Scientist: The target is an ABM domain-containing protein from Actinomycetes: MSMHETTTLLFRNTMRITDGHMAGFRAAVARAVAFAERHGPQLMVQTFVDEERMLAHSFQLYRDSDAVRAHWRLADPYIREVMEHCRVECFEVFGEPDADVVAGVRSALGDQCVPAFSPRVAGFVRFATAPGA

The starting design is a 66-residue minibinder: SLSKKEDELIDKLADIFYPLYEKLKENPEGFSEFMSFLFDNLSAEMLEELFKKVRKKYGPIYFPLF

The two are predicted to dock like this:
């Protein structure tokens, strides 16, 4: 088994932005991403918008299920603020999450949408290294 | 499935959870401690039932599971 890349989890959250809320959504996302960068366990958080369709896509990369649980223990007040401007339309988990992570995702979504889980076929994660090492 | 005692415990935990969630900005440490307690002590089935009860009693929640 690959020692690093086989444990990573990628979450994709597709959000329907409420009509008239694009500016509020963008501002709330900026604050949420800044908080995650300072305090969150994610290796990557990227949020993109399709203004014509009023959709957003958030990608979150976790090292493993422990990192997901660490995020869930983190008091993150900015997720509620983001959700004031949108609703979840589709939620996707890529990789092989622990059973309690699967349960947590389902629990968090409730009846909003049914999450999709897609196991890994292949992959890698590359991080910058110091030059000339 | 949950026993009657487990269901009663989860009812109590839901009533502890919601005030912490509602006042997350005011007491982030209390929320984090309670979440740690839940993950350390509840099975996956109990956690699912807990959040189902919270949503039923108090309405939708948007905590950092996303």
């Amino acid at each position: 088994m690959s020692m690093h890349e086989t444990t990573t989890l990628l979450f994709r959250n597709t959000m329907r932005i409420t009509d008239g809320h694009m500016a509020g959504f963008r501002a709330a996302v900026a604050r949420a991403v800044a908080f995650a960068e300072r305090h969150g366990p994610q290796l990557m958080v990227q949020t993109f918008v399709d203004e014509e369709r009023m959709l957003a896509h958030s990608f979150q990369l976790y090292r493993d299920s422990d990192a997901v649980r660490a995020h869930w223990r983190l008091a993150d007040p900015y997720i509620r603020e983001v959700m004031e401007h949108c609703r979840v339309e589709c939620f996707e988990v890529f990789g092989e999450p622990d059973a309690d992570v699967v349960a947590g995702v389902r629990s968090a979504l409730g009846d909003q949408c049914v999450p999709a889980f897609s196991p890994r076929v292949a992959g890698f994660v590359r991080f910058a290294t110091a030059p000339g090492a | 499935s949950l026993s009657k005692k487990e269901d009663e415990l989860i009812d109590k935990l839901a009533d502890i959870f919601y005030p912490l969630y509602e006042k997350l900005k005011e007491n982030p440490e209390g929320f984090s401690e309670f979440m740690s307690f839940l993950f350390d002590n509840l099975s996956a089935e109990m956690l699912e039932e807990l959040f189902k009860k919270v949503r039923k009693k108090y309405g939708p929640i948007y905590f950092p599971l996303f």

What is the site like?

Colleague: It combines hydrophobic target residues, including Trp72, Ile79, Met83 and Phe91, with charged ones such as Arg73, Arg80 and Asp100. All structures and binding outcomes here are computed predictions, not assay results. The starting design, our first reference, cannot be placed reliably on the target.

Scientist: Does the mutant with aspartate in place of Glu22, in the binder's first helix, outperform the reference?

Colleague: No, predicted performance is on par. The shorter side chain keeps its charge, and neither design docks convincingly, so Glu22 stays.

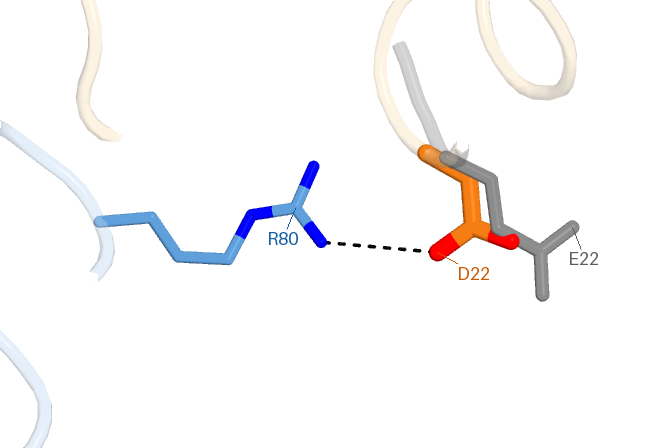
Aspartate in place of Glu22 near target Arg80, with the old side chain gray, the new one orange and target residues blue. Here and below, any dashes link polar atoms that lie close in one sampled model; the text follows the consensus of the predictions, so the two can differ.

Scientist: Are serine in place of Leu24, in the first helix, and tryptophan in place of Phe51, in the third, likely to be harmful?

Colleague: No, they are predicted to be highly beneficial. The binder now has a defined position, with Trp51 against target Ser107 and Ser24 grazing target Ala75. The broader ring may help seat it, but neither replacement can take sole credit. This mutant becomes the reference.

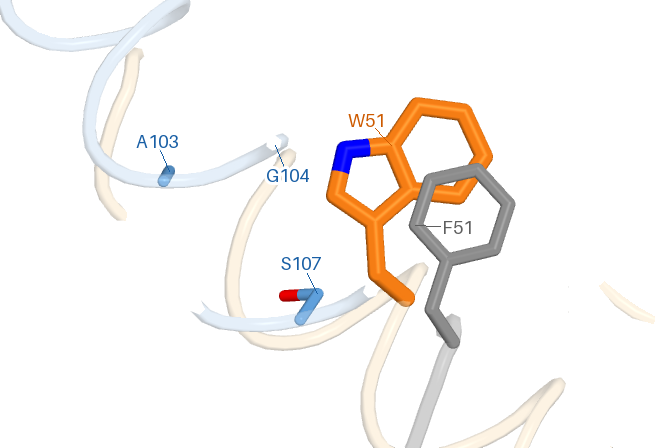
Tryptophan in place of Phe51, with target Ala103, Gly104 and Ser107.

Scientist: What does methionine in place of Phe63, in the binder's terminal loop, do to binding?

Colleague: It greatly weakens predicted binding. Phe63 rests against target Trp72 and makes a backbone hydrogen bond to it, whereas the mutant has no reliable placement. A flexible chain may be a poor substitute for the flat ring.

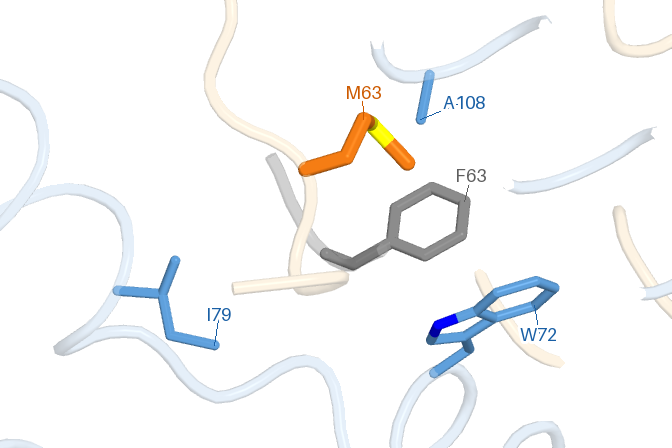
Methionine in place of Phe63, with target Trp72, Ile79 and Ala108.

Scientist: Should I expect tryptophan in place of Phe66, the binder's last residue, to boost binding?

Colleague: No, expect a steep decline. Phe66 nestles among target Met15, Val29, Ala32, Ser58, Ile79 and Val82, with a backbone hydrogen bond to Gln60. With tryptophan, no convincing complex emerges, perhaps because it overfills this largely hydrophobic pocket.

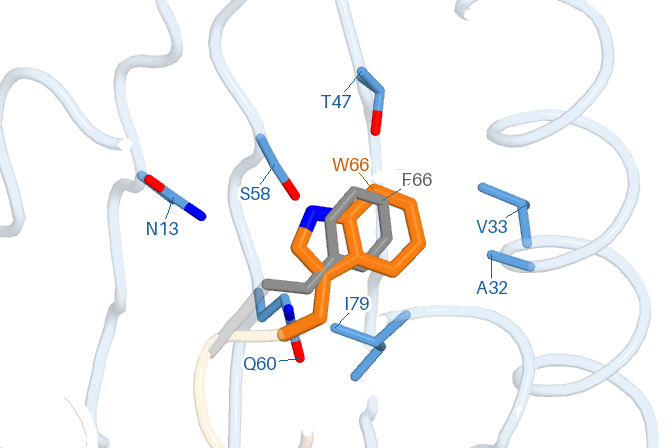
Tryptophan in place of Phe66, with target Ala32, Ser58, Gln60 and Ile79.

Scientist: With histidine in place of Trp51, the mutant and the reference bind about equally. True or false?

Colleague: False; the mutant is predicted to bind far worse. Trp51 lies against target Ser107, and with histidine the whole placement becomes uncertain. The smaller, more polar ring probably offers too little packing surface.

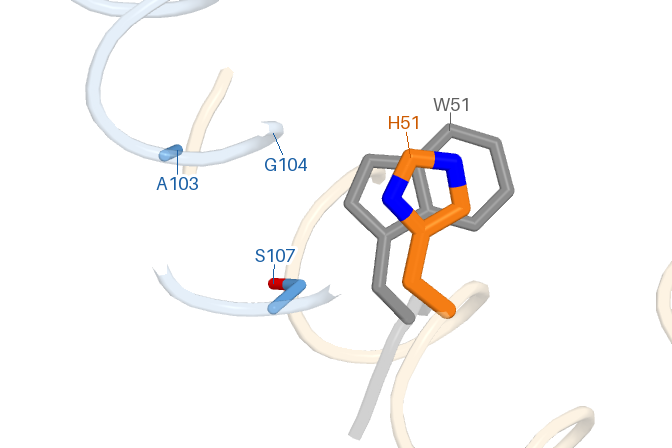
Histidine in place of Trp51, with target Ala103, Gly104 and Ser107.

Scientist: Are alanine in place of Leu47 and leucine in place of Arg55, both in the third helix, favourable or unfavourable?

Colleague: Very unfavourable, by prediction. Ala47 loses leucine's contact with target Asp100, and Leu55 only brushes target Gly110, where arginine packs. Binder Ala44 also leaves Asp100, while binder Pro64 leaves target Gly104 and takes over Phe63's backbone hydrogen bond to Trp72. The helix seems to loosen, and either replacement could be responsible.

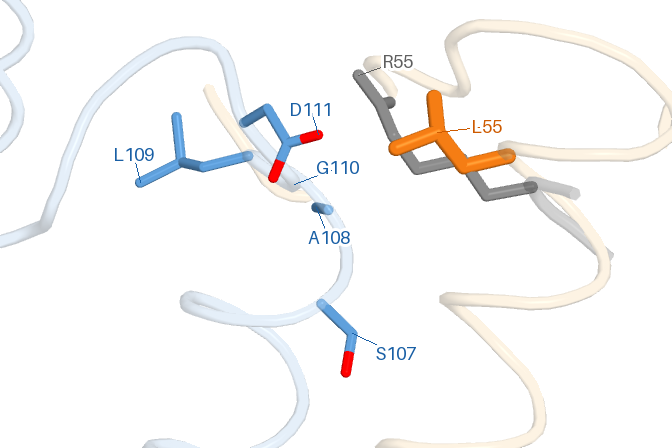
Leucine in place of Arg55, with target Ala108, Leu109 and Gly110.

Scientist: Is it correct that the mutant with isoleucine in place of Ala44, in the third helix, and aspartate in place of Phe63 outperforms the reference?

Colleague: Incorrect; it is predicted to underperform badly. Ala44 sits against target Ala99 and Asp100, and Phe63 against Trp72, but the mutant finds no clear position. Crowding at 44, a charge replacing the ring at 63, or both could explain it.

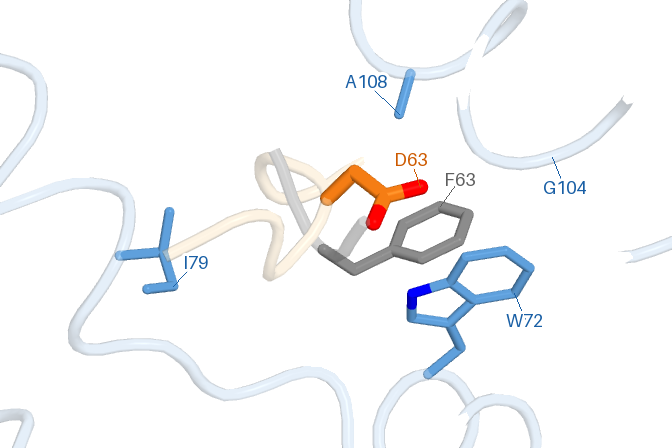
Aspartate in place of Phe63, with target Trp72, Ile79, Gly104 and Ala108.

Scientist: Are asparagine in place of Phe31, in the second helix, and phenylalanine in place of the loop's Tyr62 likely to be harmful?

Colleague: Yes, the predicted harm is large. Phe31 packs against target Arg73 and Ala75, while Asn31 only skims Leu74 and Ala75. Phe62 keeps tyrosine's contacts with target Ile79, Arg80 and Met83. Among other shifts, binder Asp40 gains a salt bridge to Arg73, but Met35 and Phe39 lose target Trp72 and Arg69, respectively. The contacts point toward position 31, though the pairing leaves that unproven.

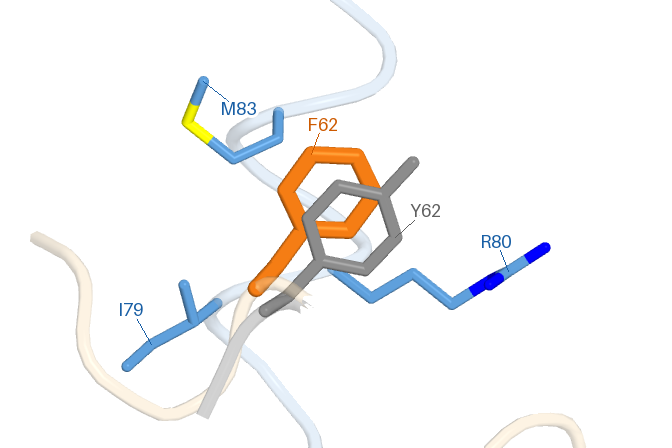
Phenylalanine in place of Tyr62, with target Ile79, Arg80 and Met83.

Scientist: What does phenylalanine in place of Ile61, in the terminal loop, do?

Colleague: It strengthens predicted binding. Isoleucine touches only target Ala108, while the ring reaches Ser107 too. Binder Arg55 gains a hydrogen bond to the Ala108 backbone, and these gains apparently outweigh the loss of Phe63's backbone bond to target Trp72. Phe61 joins the reference.

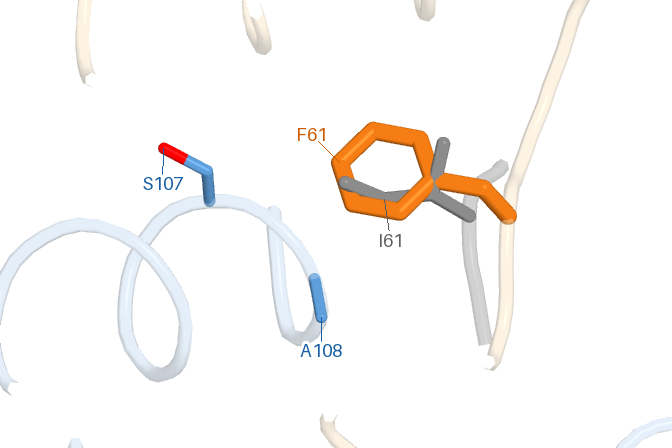
Phenylalanine in place of Ile61, with target Ser107 and Ala108.

Scientist: Should I expect a boost from alanine in place of Pro64, in the same loop?

Colleague: No, expect a sharp decline. Proline contacts target Trp72, Gly104 and Ala108, and the mutant cannot be docked with confidence. Proline's ring may both supply packing and hold the loop in shape.

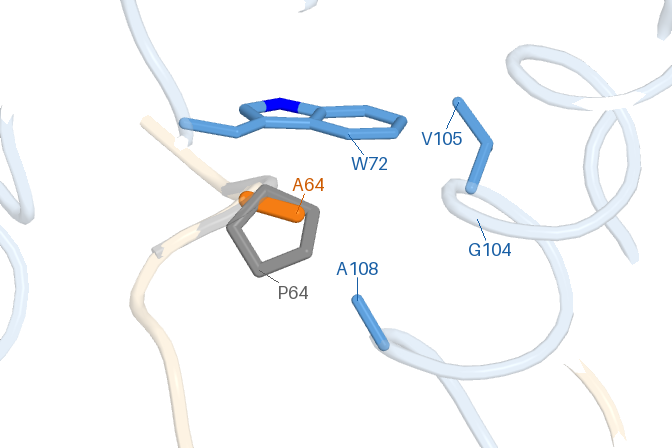
Alanine in place of Pro64, with target Trp72, Gly104 and Ala108.

Scientist: Methionine in place of Leu65 with histidine in place of Phe66 leaves binding about equal. True or false?

Colleague: False; modelled binding is far worse. In the reference, Leu65 meets target Phe91, Ala108 and Leu109, and Phe66 fills its pocket. The mutant has no dependable arrangement. Burying polar histidine may be costly, but methionine could contribute too.

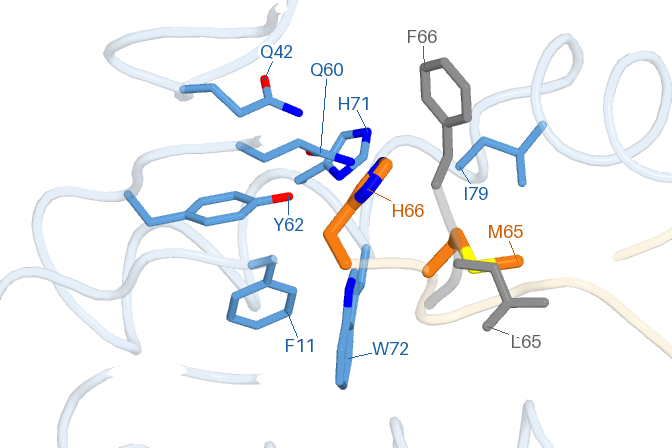
Methionine in place of Leu65 and histidine in place of Phe66, laid onto the reference's pose, with target Gln60, Trp72 and Ile79.

Scientist: Is tyrosine in place of Phe63 favourable or unfavourable?

Colleague: Strongly unfavourable in the predictions. Phenylalanine leans on target Trp72, and adding a hydroxyl leaves the binder's position unresolved. That polar group may lack room or a partner.

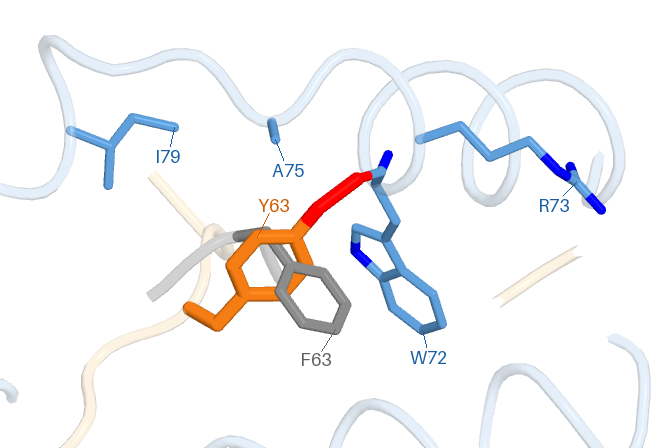
Tyrosine in place of Phe63, with target Trp72, Arg73, Ala75 and Ile79.

Scientist: Does the mutant with leucine in place of Phe63 outperform the reference?

Colleague: No, it is predicted to fall far short. No trustworthy complex remains to show leucine taking over the contact with target Trp72. Taken with methionine and tyrosine, this suggests a need for both a flat ring and a nonpolar edge.

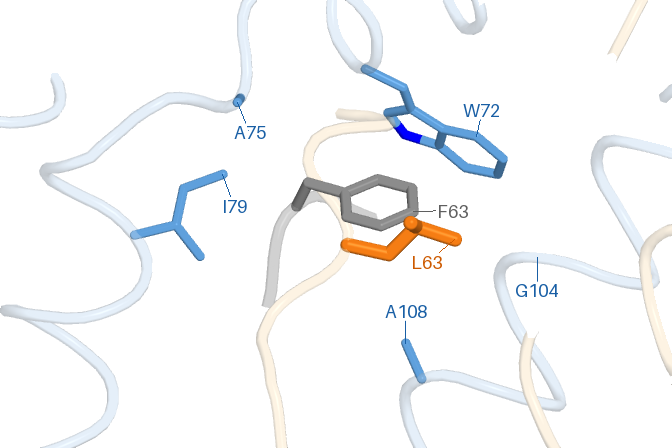
Leucine in place of Phe63, laid onto the reference's pose, with target Trp72, Ala75 and Ile79.

Scientist: Is tyrosine in place of Phe31 likely to be harmful?

Colleague: No, it is predicted to be beneficial. The ring keeps target Arg73 and Ala75, adds Leu74, and gains a hydrogen bond to the Trp72 backbone, so this hydroxyl appears to have a partner. Binder Ser36 also gains a hydrogen bond to Arg73. The reference now includes Tyr31.

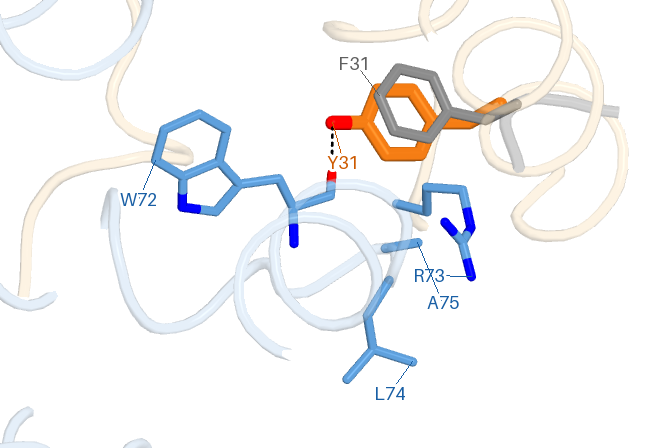
Tyrosine in place of Phe31, with target Trp72, Arg73, Leu74 and Ala75.

Scientist: What do lysine in place of Asp7, in the first helix, and alanine in place of Pro64 do together?

Colleague: They weaken predicted binding. Neither residue at position 7 touches the target consistently. Ala64 keeps target Trp72 but loses Gly104 and Ala108, which may outweigh Phe63 regaining its backbone hydrogen bond to Trp72.

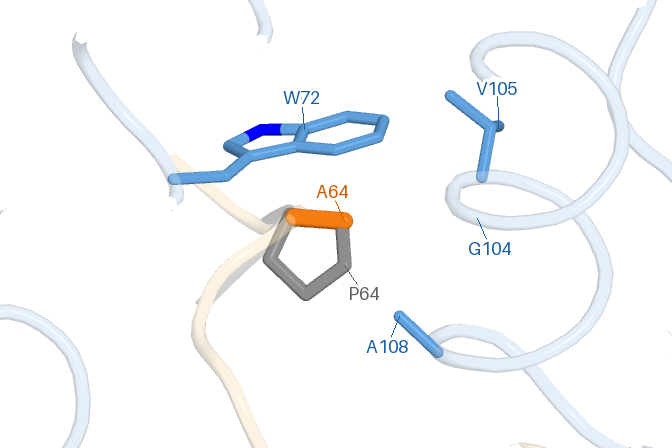
Alanine in place of Pro64, with target Trp72, Gly104, Val105 and Ala108.

Scientist: Should I expect a boost from alanine in place of Pro64 alone, on this reference?

Colleague: No, expect a decline. Target Gly104 and Ala108 are again lost, so the drop does not require Lys7. It is milder than on the earlier reference, perhaps because Tyr31 helps anchor the binder.

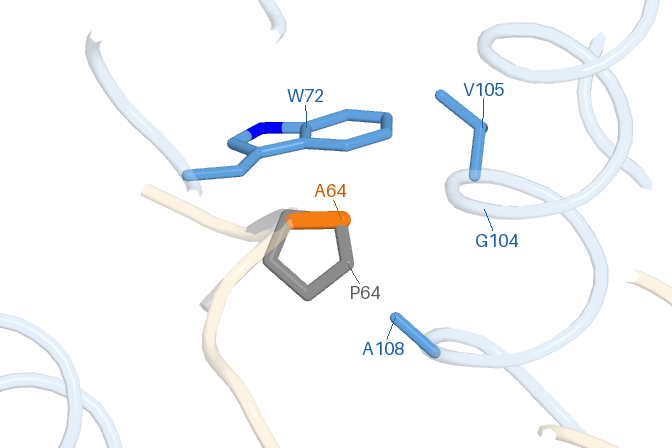
Alanine in place of Pro64, beside target Trp72, Gly104, Val105 and Ala108.

Scientist: Tyrosines in place of Phe39, in the second helix, and Phe66 leave binding about equal. True or false?

Colleague: False; predicted binding is far worse. Phe39 lies against target Arg69, Trp72 and Arg73, and Phe66 occupies the pocket, but the mutant lacks a credible placement. A buried hydroxyl at 66 is a plausible cause, though position 39 cannot be excluded.

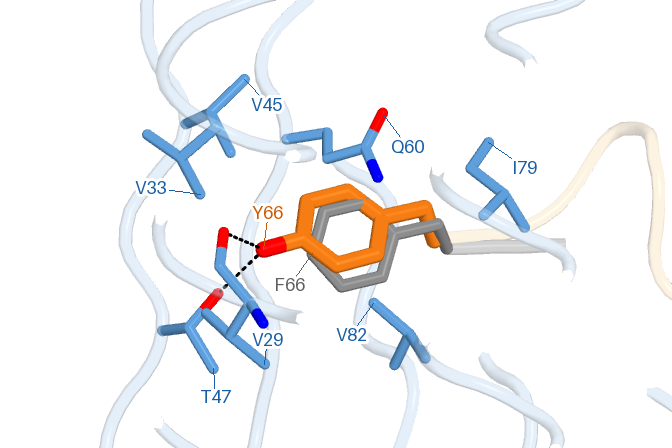
Tyrosine in place of Phe66, with target Val29, Val33, Gln60 and Val82.

Scientist: Which design is best overall?

Colleague: The one carrying Ser24, Tyr31, Trp51 and Phe61, predicted to bind far better than the start through a confidently modelled interface: SLSKKEDELIDKLADIFYPLYEKSKENPEGYSEFMSFLFDNLSAEMLEELWKKVRKKYGPFYFPLF

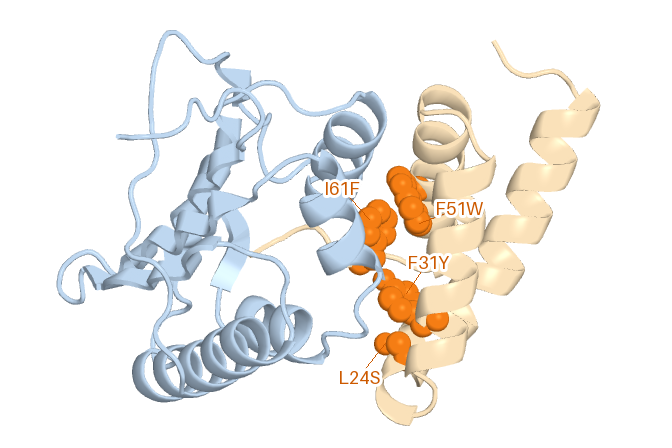
The final complex, with the target pale blue, the binder pale orange and side chains that differ from the start as orange spheres.

Scientist: What does this target want from a binder?

Colleague: The predictions favour a closely fitted, hydrophobic terminal loop: Phe61 against target Ser107 and Ala108, Phe63 against Trp72, rigid Pro64 reaching Gly104, and Phe66 in the pocket around Val29 and Val82. Binder Tyr62 and Leu65 add packing, though their individual worth is untested.

On the binder's helices, they favour a large ring at 51 and a hydrogen-bonding aromatic at 31. Phe39, Leu47 and Arg55 supply further contacts, and Glu22 forms a salt bridge with target Arg80. They argue against shrinking Trp51, swapping Pro64 for alanine, enlarging Phe66, replacing Phe63 even with similar residues, and adding polar groups to the loop's rings without a partner in reach.